A nanobody against a bacterial STAS domain, substitution by substitution

The starting design was a nanobody of 124 residues, modelled against the N-terminal strand and a neighbouring helix of a bacterial STAS domain-containing protein. All the structures and binding outcomes here came from computation, and none was measured.

The target sequence was: MFRVKQVRDVSVIDTEGELSRNNMHIFENILEHLSQSDCRNVVLNLGKLRHLDYRLVQRIVDRVIQFQCDGGDLKMANASMYIRQILQAMGVEEEMYGTVEEALLSFLQGEPSGELQ

The starting nanobody was: QVQLQESGGGLVQAGGSLRLSCAASGRTFSILNMGWFRQAPGKEREFVAAVSLVDGSTYYADSVKGRFTISRDNAKNTVFLQMNSLKPEDTAVYYCAGANNVDDPRVEENYDYWGKGTQVTVSS

Structure prediction before any mutation:
């Protein structure tokens, strides 16, 4: 299950249940929709994700790289210990944020001090 | 916030046509499905048509299939409902709705944003 929220110019994708071969295409279509809507900054909220097919990790990384090459970023946040261990075992080196709020704040670090959320 | 504004309603003779528009404004990045619902006086609000902004799939209630067509503009900020071969039974307030999820777009409870509605009246 996927839900999208907006926080300023950042899209937050909430994931729930599993990310598997059966629904990976839905996730990728959401990312393409956001890209076509000129949304360059995305947070993937893993907080309710209970299962991740490890064979999909490289496809997720490929999408992170795609967003970075396009001038934005696809950041991961709020992963459980179980999900974090899968990502780490598959060699994910990208920063994983403890909370969605921390990931959102990371998009502001290049901004002048005092900018509000 | 997302705001939805319907337009294009009015009075039309049976057999005629109307085109409804729904303009989405505000932070529209999160809208993944858009749909039309209608409510006749004294009846429950019912599903009419929907379109996925993610893959372009369309959905229609059986009562409007072949007569109504849902479409969207290239910017995905406006959705249209072309209503042909209108019948007096189509008389209702038509509501535009938007969902920030990919759940079944025929289910009213899956929608997060609603317009105020536009009246369509079909005279015999």
């Amino acid at each position: 299950m996927f839900r999208v929220k907006q926080v300023r110019d950042v899209s937050v994708i909430d994931t729930e249940g599993e990310l598997s071969r059966n629904n990976m295409h839905i996730f990728e279509n959401i990312l393409e929709h956001l890209s076509q809507s000129d949304c360059r900054n995305v947070v993937l909220n893993l907080g309710k994700l209970r299962h991740l097919d490890y064979r999909l990790v490289q496809r997720i990384v490929d999408r992170v790289i795609q967003f970075q090459c396009d001038g934005g970023d696809l950041k991961m946040a709020n992963a459980s210990m179980y999900i974090r261990q899968i990502l780490q075992a598959m060699g994910v080196e990208e920063e994983m944020y403890g909370t969605v709020e921390e990931a959102l704040l990371s998009f502001l670090q290049g901004e002048p001090s005092g900018e509000l959320q | 916030q997302v705001q939805l504004q319907e337009s294009g309603g009015g009075l039309v003779q049976a057999g005629g046509s109307l085109r409804l528009s729904c303009a989405a404004s505000g932070r529209t990045f999160s809208i993944l499905n858009m749909g039309w619902f209608r409510q006749a006086p004294g009846k429950e609000r019912e599903f009419v048509a929907a379109v996925s902004l993610v893959d372009g799939s369309t959905y229609y209630a059986d009562s409007v299939k072949g007569r109504f067509t849902i479409s969207r503009d290239n910017a995905k900020n406006t959705v249209f409902l072309q209503m042909n071969s209108l019948k007096p039974e189509d008389t209702a307030v038509y509501y535009c709705a938007g969902a920030n999820n990919v759940d079944d777009p025929r289910v009213e409870e899956n929608y997060d944003y609603w317009g105020k509605g536009t009246q369509v009246t079909v005279s015999s």

Numbering runs sequentially along each chain, with no antibody scheme. The binder's CDR3 lay along the target's strand from Met1 to Val4, with binder Asp112 forming a salt bridge to target Arg3. CDR1 spanned strand and helix, with binder Leu32 against target Val4 and Ile30, while CDR2 rested on the helix. Each step altered the working design, meaning the best so far, and was compared with it.

We began with p.Asp55Tyr + p.Asn100Met. Binder Asp55, in CDR2, only grazed target Asn29, while Asn100, in CDR3, hydrogen-bonded to target Arg3 and Val4. Given this pair, the binder was predicted to bind about as before, and neither was kept. Tyr55 lay against target His25 and Ile26, and Met100 retained only the backbone pairing with Val4. New packing may have offset lost hydrogen bonds, or neither may have mattered much.

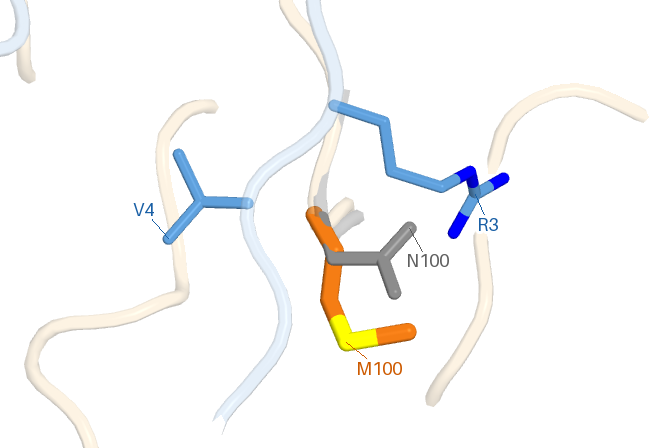
The p.Asn100Met substitution beside target Arg3 and Val4, with the old side chain gray, the new one orange and target residues blue. These views use one predicted model apiece and draw its polar contacts as dashes; a bond that most other predictions lack is treated as absent in the text.

Next came p.Asn101Trp, at a CDR3 residue that rested against target Arg3. The binder bearing it underperformed the working design in the prediction. It could not be placed with confidence, so there were no contacts to interpret, though an indole may simply have been too bulky beside the strand.

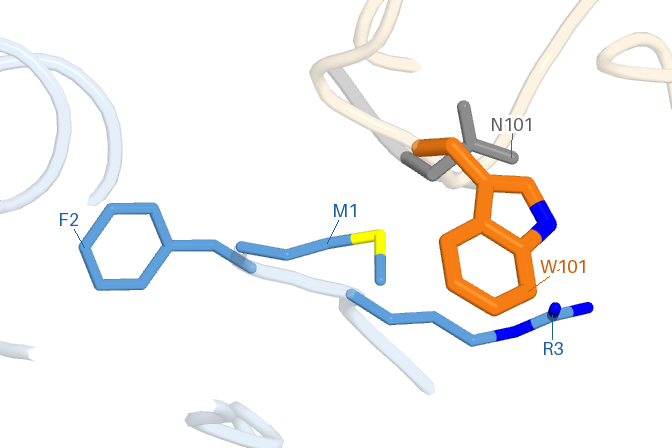
The p.Asn101Trp substitution with target Met1, Phe2 and Arg3.

We then tried p.Leu53Tyr + p.Asn100Tyr. Binder Leu53, in CDR2, scarcely reached target His33, and Asn100 had its hydrogen bonds to Arg3 and Val4. Predicted binding after this pair was, tentatively, reduced. Again no reliable pose emerged, and this step alone could not say which ring was responsible.

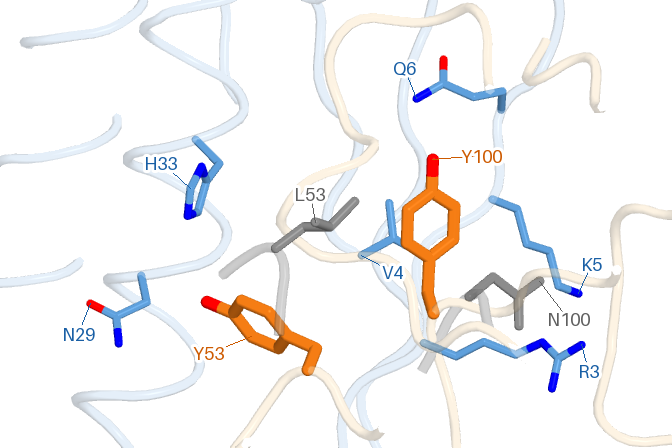
The p.Leu53Tyr + p.Asn100Tyr pair with target Arg3 to Gln6, Asn29 and His33.

The following step was p.Asp103Pro, where the CDR3 aspartate lay against target Met1. Incorporating it was expected to reduce affinity. The binder's placement became uncertain. Proline restricts the backbone and removes an amide hydrogen, either of which could have disturbed the loop.

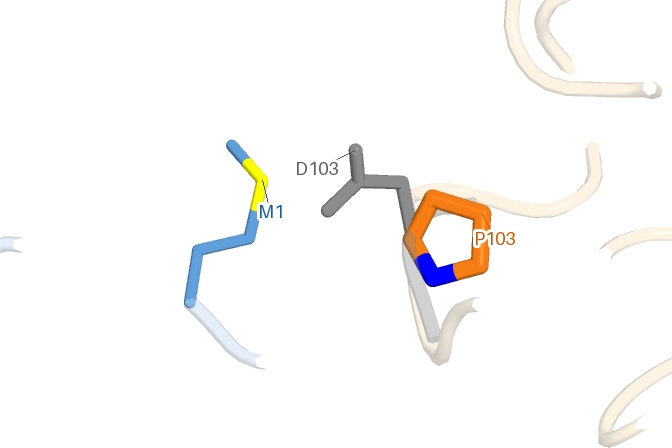
The p.Asp103Pro substitution beside target Met1.

Then came p.Ser30Thr + p.Val54Ile. Binder Ser30, in CDR1, touched target Val4, and Val54, in CDR2, touched Asn29 and Ile30 on the helix. Here the pair raised predicted binding, and it entered the working design. Thr30 reached target Lys5 as well as Val4, while Ile54 lay against Asn29 and His33. Each residue had grown by one carbon, plausibly filling a little spare room, but the credit could not be divided.

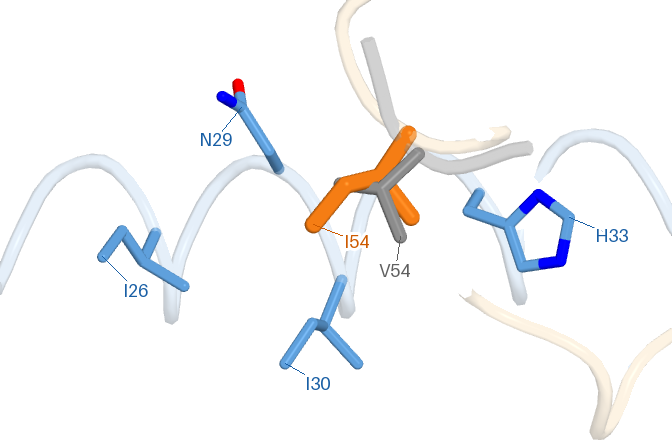
The p.Val54Ile substitution with target Ile26, Asn29, Ile30 and His33.

On that background we assessed p.Asn100Tyr alone, at a residue now held to target Val4 by a backbone-to-backbone hydrogen bond. The binder was computed to fall far below the working design. It had no dependable pose. Tyrosine here was thus unfavorable without any change at position 53. Since methionine had been accommodated in the opening pair, the likelier problem was the rigid ring, more than the loss of the amide.

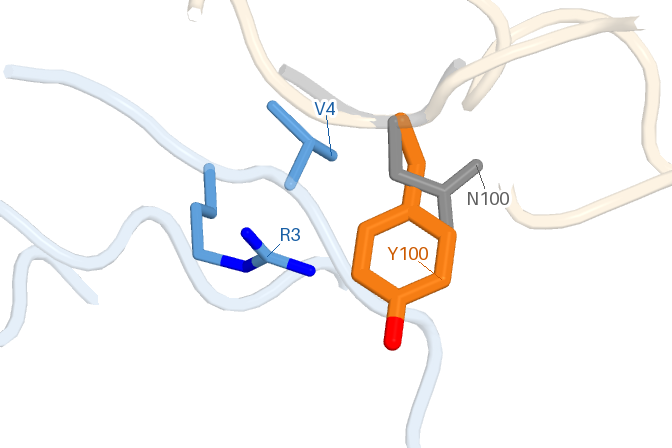
The p.Asn100Tyr substitution with target Arg3 and Val4.

We turned to p.Phe29Ala, in CDR1. The phenyl ring lay against target Gln6, Ser37 and Cys39, and the residue's backbone hydrogen-bonded to His33. Given alanine, the binder was predicted to bind far better, and the substitution was carried forward. The ring's contacts vanished, but the backbone bond remained. Binder Thr30 now reached target Gln6, and Ile31 regained a backbone hydrogen bond to His33 that it had made in the starting design. Perhaps the ring had propped the loop away from the surface, a reminder that a side chain can make contacts and still be in the way.

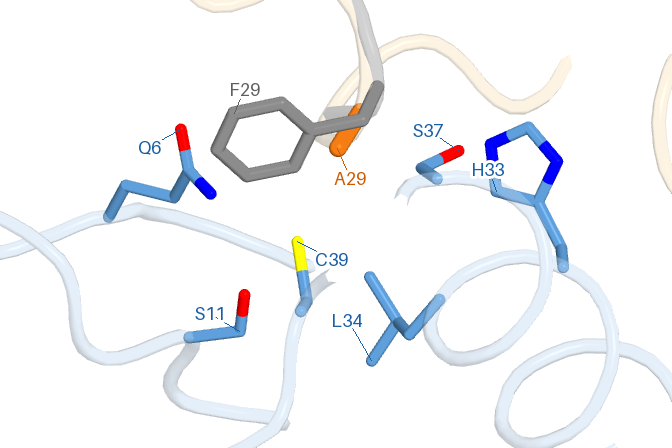
The p.Phe29Ala substitution with target Gln6, Ser11, His33, Leu34, Ser37 and Cys39.

Next was p.Ala29Asn + p.Asn101Tyr. Binder Ala29 met target His33 through its backbone, and Asn101 still leaned on Arg3. The binder bearing both greatly underperformed the working design in the model. Asn29 kept the backbone bond, added hydrogen bonds to target Gln6 and Ser11, and touched Cys39. Tyr101 covered Met1 and Arg3, but neighbouring Val102 lost contact with target Phe2. Crowding at either site could have outweighed the added contacts.

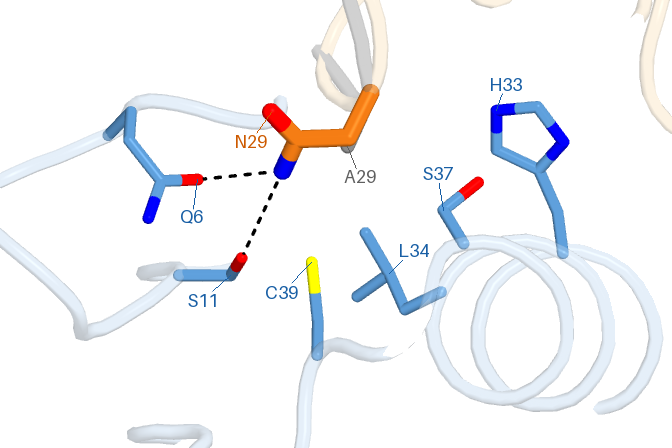
The p.Ala29Asn substitution with target Gln6, Ser11, His33, Leu34, Ser37 and Cys39.

We moved to p.Thr30Leu, where the binder's threonine lay along target Val4, Lys5 and Gln6. Modelled binding after this substitution was, tentatively, lower. Leucine touched the same residues, and binder Asn100 even gained packing against target Arg3, so the contacts did not explain the decline.

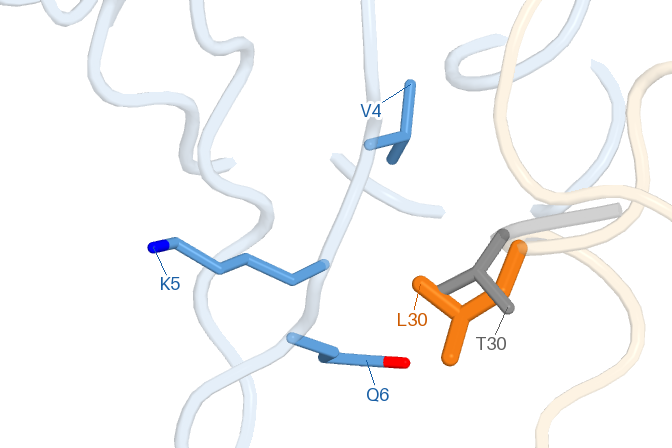
The p.Thr30Leu substitution along target Val4, Lys5 and Gln6.

Then came p.Asp103Arg, at an aspartate that by now only brushed target Met1. Incorporating it was predicted to boost affinity, and it joined the working design. Arg103 settled against Met1, although this put its positive charge near target Arg3. The long aliphatic stem may have supplied enough packing to outweigh that repulsion.

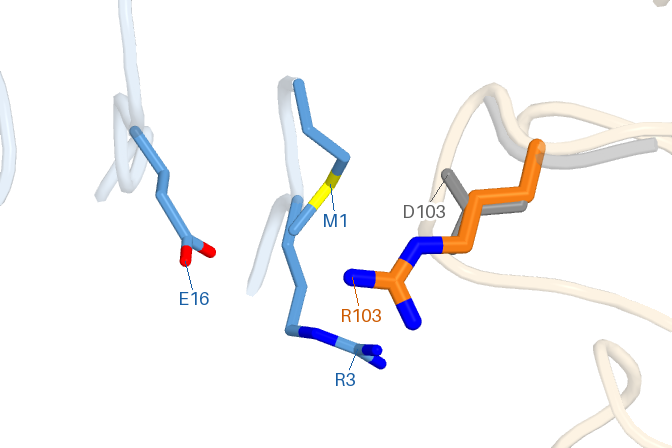
The p.Asp103Arg substitution with target Met1, Arg3 and Glu16.

The next step was p.Leu32Gly + p.Ile54Met. Binder Leu32 bridged target Val4 and Ile30, and Ile54 now touched Asn29, Ile30 and His33. Here the pair sharply lowered predicted binding. The model found no convincing arrangement. Both substitutions altered nonpolar packing around target Ile30, so either might have been responsible.

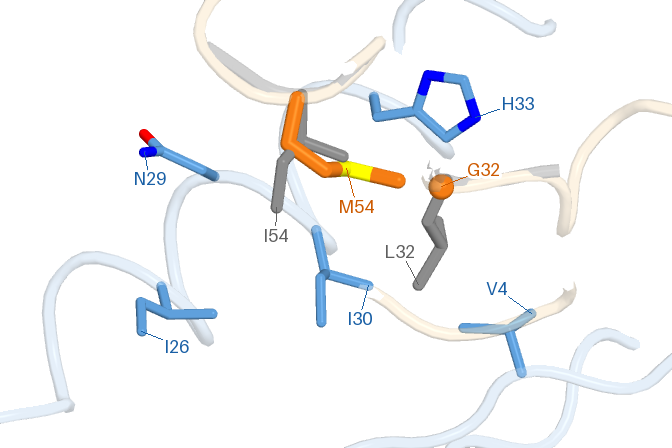
The p.Leu32Gly + p.Ile54Met variant laid onto the earlier design's pose, with target Val4, Ile26, Asn29, Ile30 and His33.

We assessed p.Leu32Gly by itself, removing the side chain that touched target Val4 and Ile30. The binder was again computed to trail the working design by a wide margin. Its pose was likewise unresolved. Glycine alone was enough for a large loss, probably by leaving a hydrophobic patch uncovered and loosening CDR1. The effect of methionine at position 54 remained unknown.

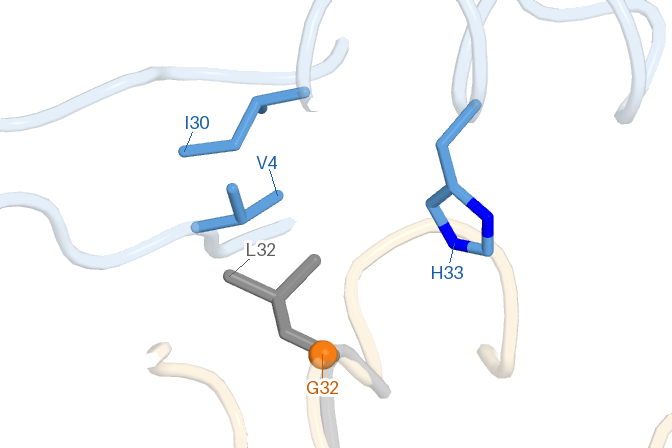
The p.Leu32Gly variant laid onto the earlier design's pose, with target Val4, Ile30 and His33.

At the same position, against the same two target residues, came p.Leu32Lys. Given lysine, the binder was expected to bind far worse. It too lacked a trustworthy pose. Lysine had ample length, but its charged tip would presumably have been costly to bury between nonpolar side chains.

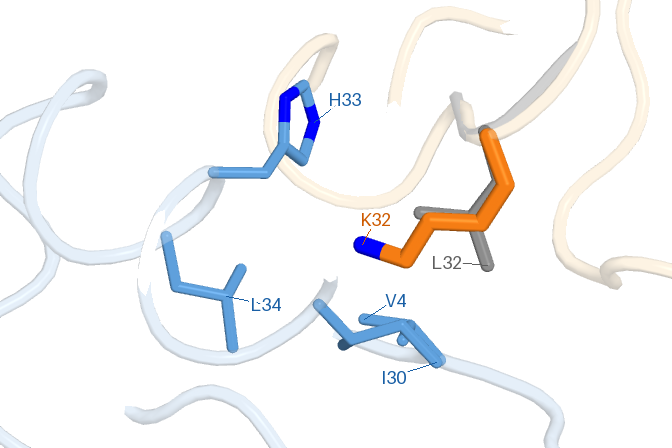
The p.Leu32Lys variant laid onto the earlier design's pose, with target Val4, Ile30, His33 and Leu34.

We then tried p.Arg27Met in CDR1, where the arginine lay against target Gln6 and hydrogen-bonded to its backbone. The binder bearing it was predicted to perform much like the working design, which kept its arginine. Met27 preserved the packing without the hydrogen bond, suggesting that neither that bond nor the charge contributed much.

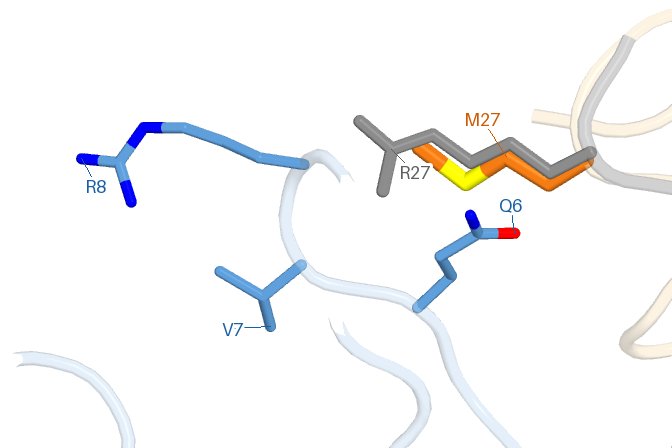
The p.Arg27Met substitution with target Gln6, Val7 and Arg8.

Next came p.Leu32Val + p.Arg103His. Binder Leu32 lay on target Val4 and Ile30, and Arg103 on Met1, close to Arg3. Predicted binding after this pair was, tentatively, much reduced. Val32 only skimmed target Val4 and His33 and no longer reached Ile30, while His103 still touched Met1. The shorter side chain at position 32 was the natural suspect, given the glycine result, but histidine's share was not isolated.

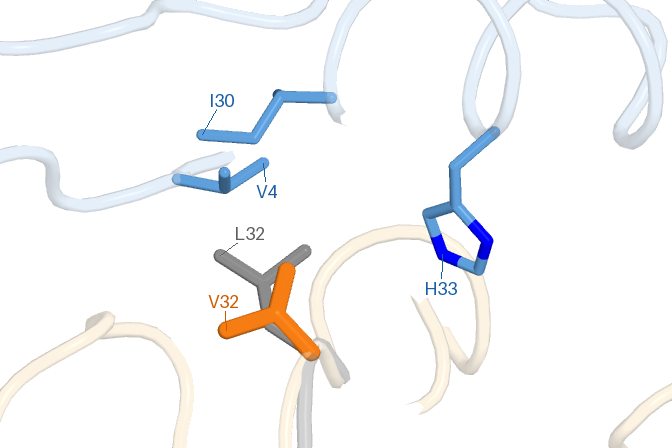
The p.Leu32Val substitution with target Val4, Ile30 and His33.

We returned to p.Asn101Trp on the current background, where the asparagine still rested on target Arg3. Incorporating it was predicted to cut affinity severely. Trp101 lay against Met1 and Arg3, and binder Arg103 was no longer close to Arg3. Binder Val102 lost its packing on target Phe2 and touched Ile30 instead. The same contact had disappeared in the variant containing Tyr101, so a large ring here probably pushed its neighbour out of place.

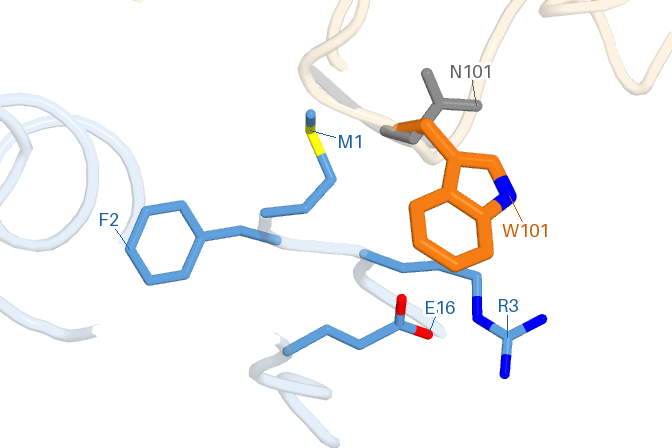
The p.Asn101Trp substitution with target Met1, Phe2, Arg3 and Glu16.

The best design overall therefore carried p.Phe29Ala + p.Ser30Thr + p.Val54Ile + p.Asp103Arg. It was predicted to bind far better than the start, with a confidently modelled interface.

Its sequence was: QVQLQESGGGLVQAGGSLRLSCAASGRTATILNMGWFRQAPGKEREFVAAVSLIDGSTYYADSVKGRFTISRDNAKNTVFLQMNSLKPEDTAVYYCAGANNVRDPRVEENYDYWGKGTQVTVSS

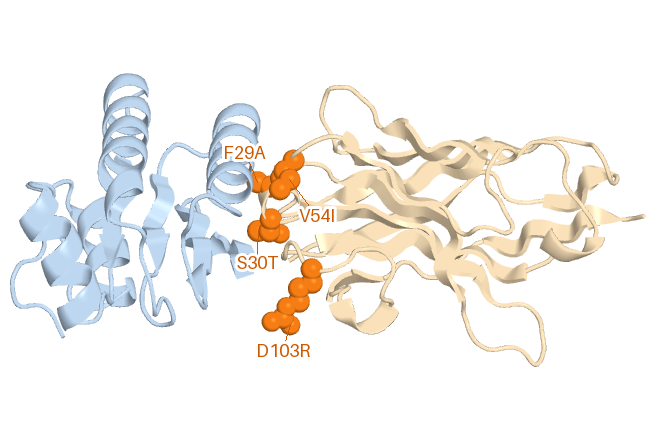
The whole final complex, with the target pale blue, the binder pale orange and the side chains that differ from the start as orange spheres.

What, then, did this target want from a binder? In CDR1, the predictions favored leucine at position 32, nonpolar and long enough to span target Val4 and Ile30. They favored a small residue at 29, with the backbones of 29 and 31 bonded to target His33. Threonine at 30 along the strand and isoleucine at 54 on the helix were favored as a pair, while position 27 accepted arginine or methionine.

In CDR3, the predictions favored keeping asparagine at 100 and 101, with the backbones of 100 and 102 paired to target Val4 and Phe2, and arginine at 103 against Met1. Binder Val102 on target Phe2 and Ile26, the salt bridge from Asp112 to Arg3, and a hydrogen bond from framework Lys76 to Gln36 completed the modelled interface, though none of those binder residues was varied. The predictions argued against aromatic rings at 29, 100 and 101, leucine at 30, proline at 103, and shortening or charging the side chain at 32.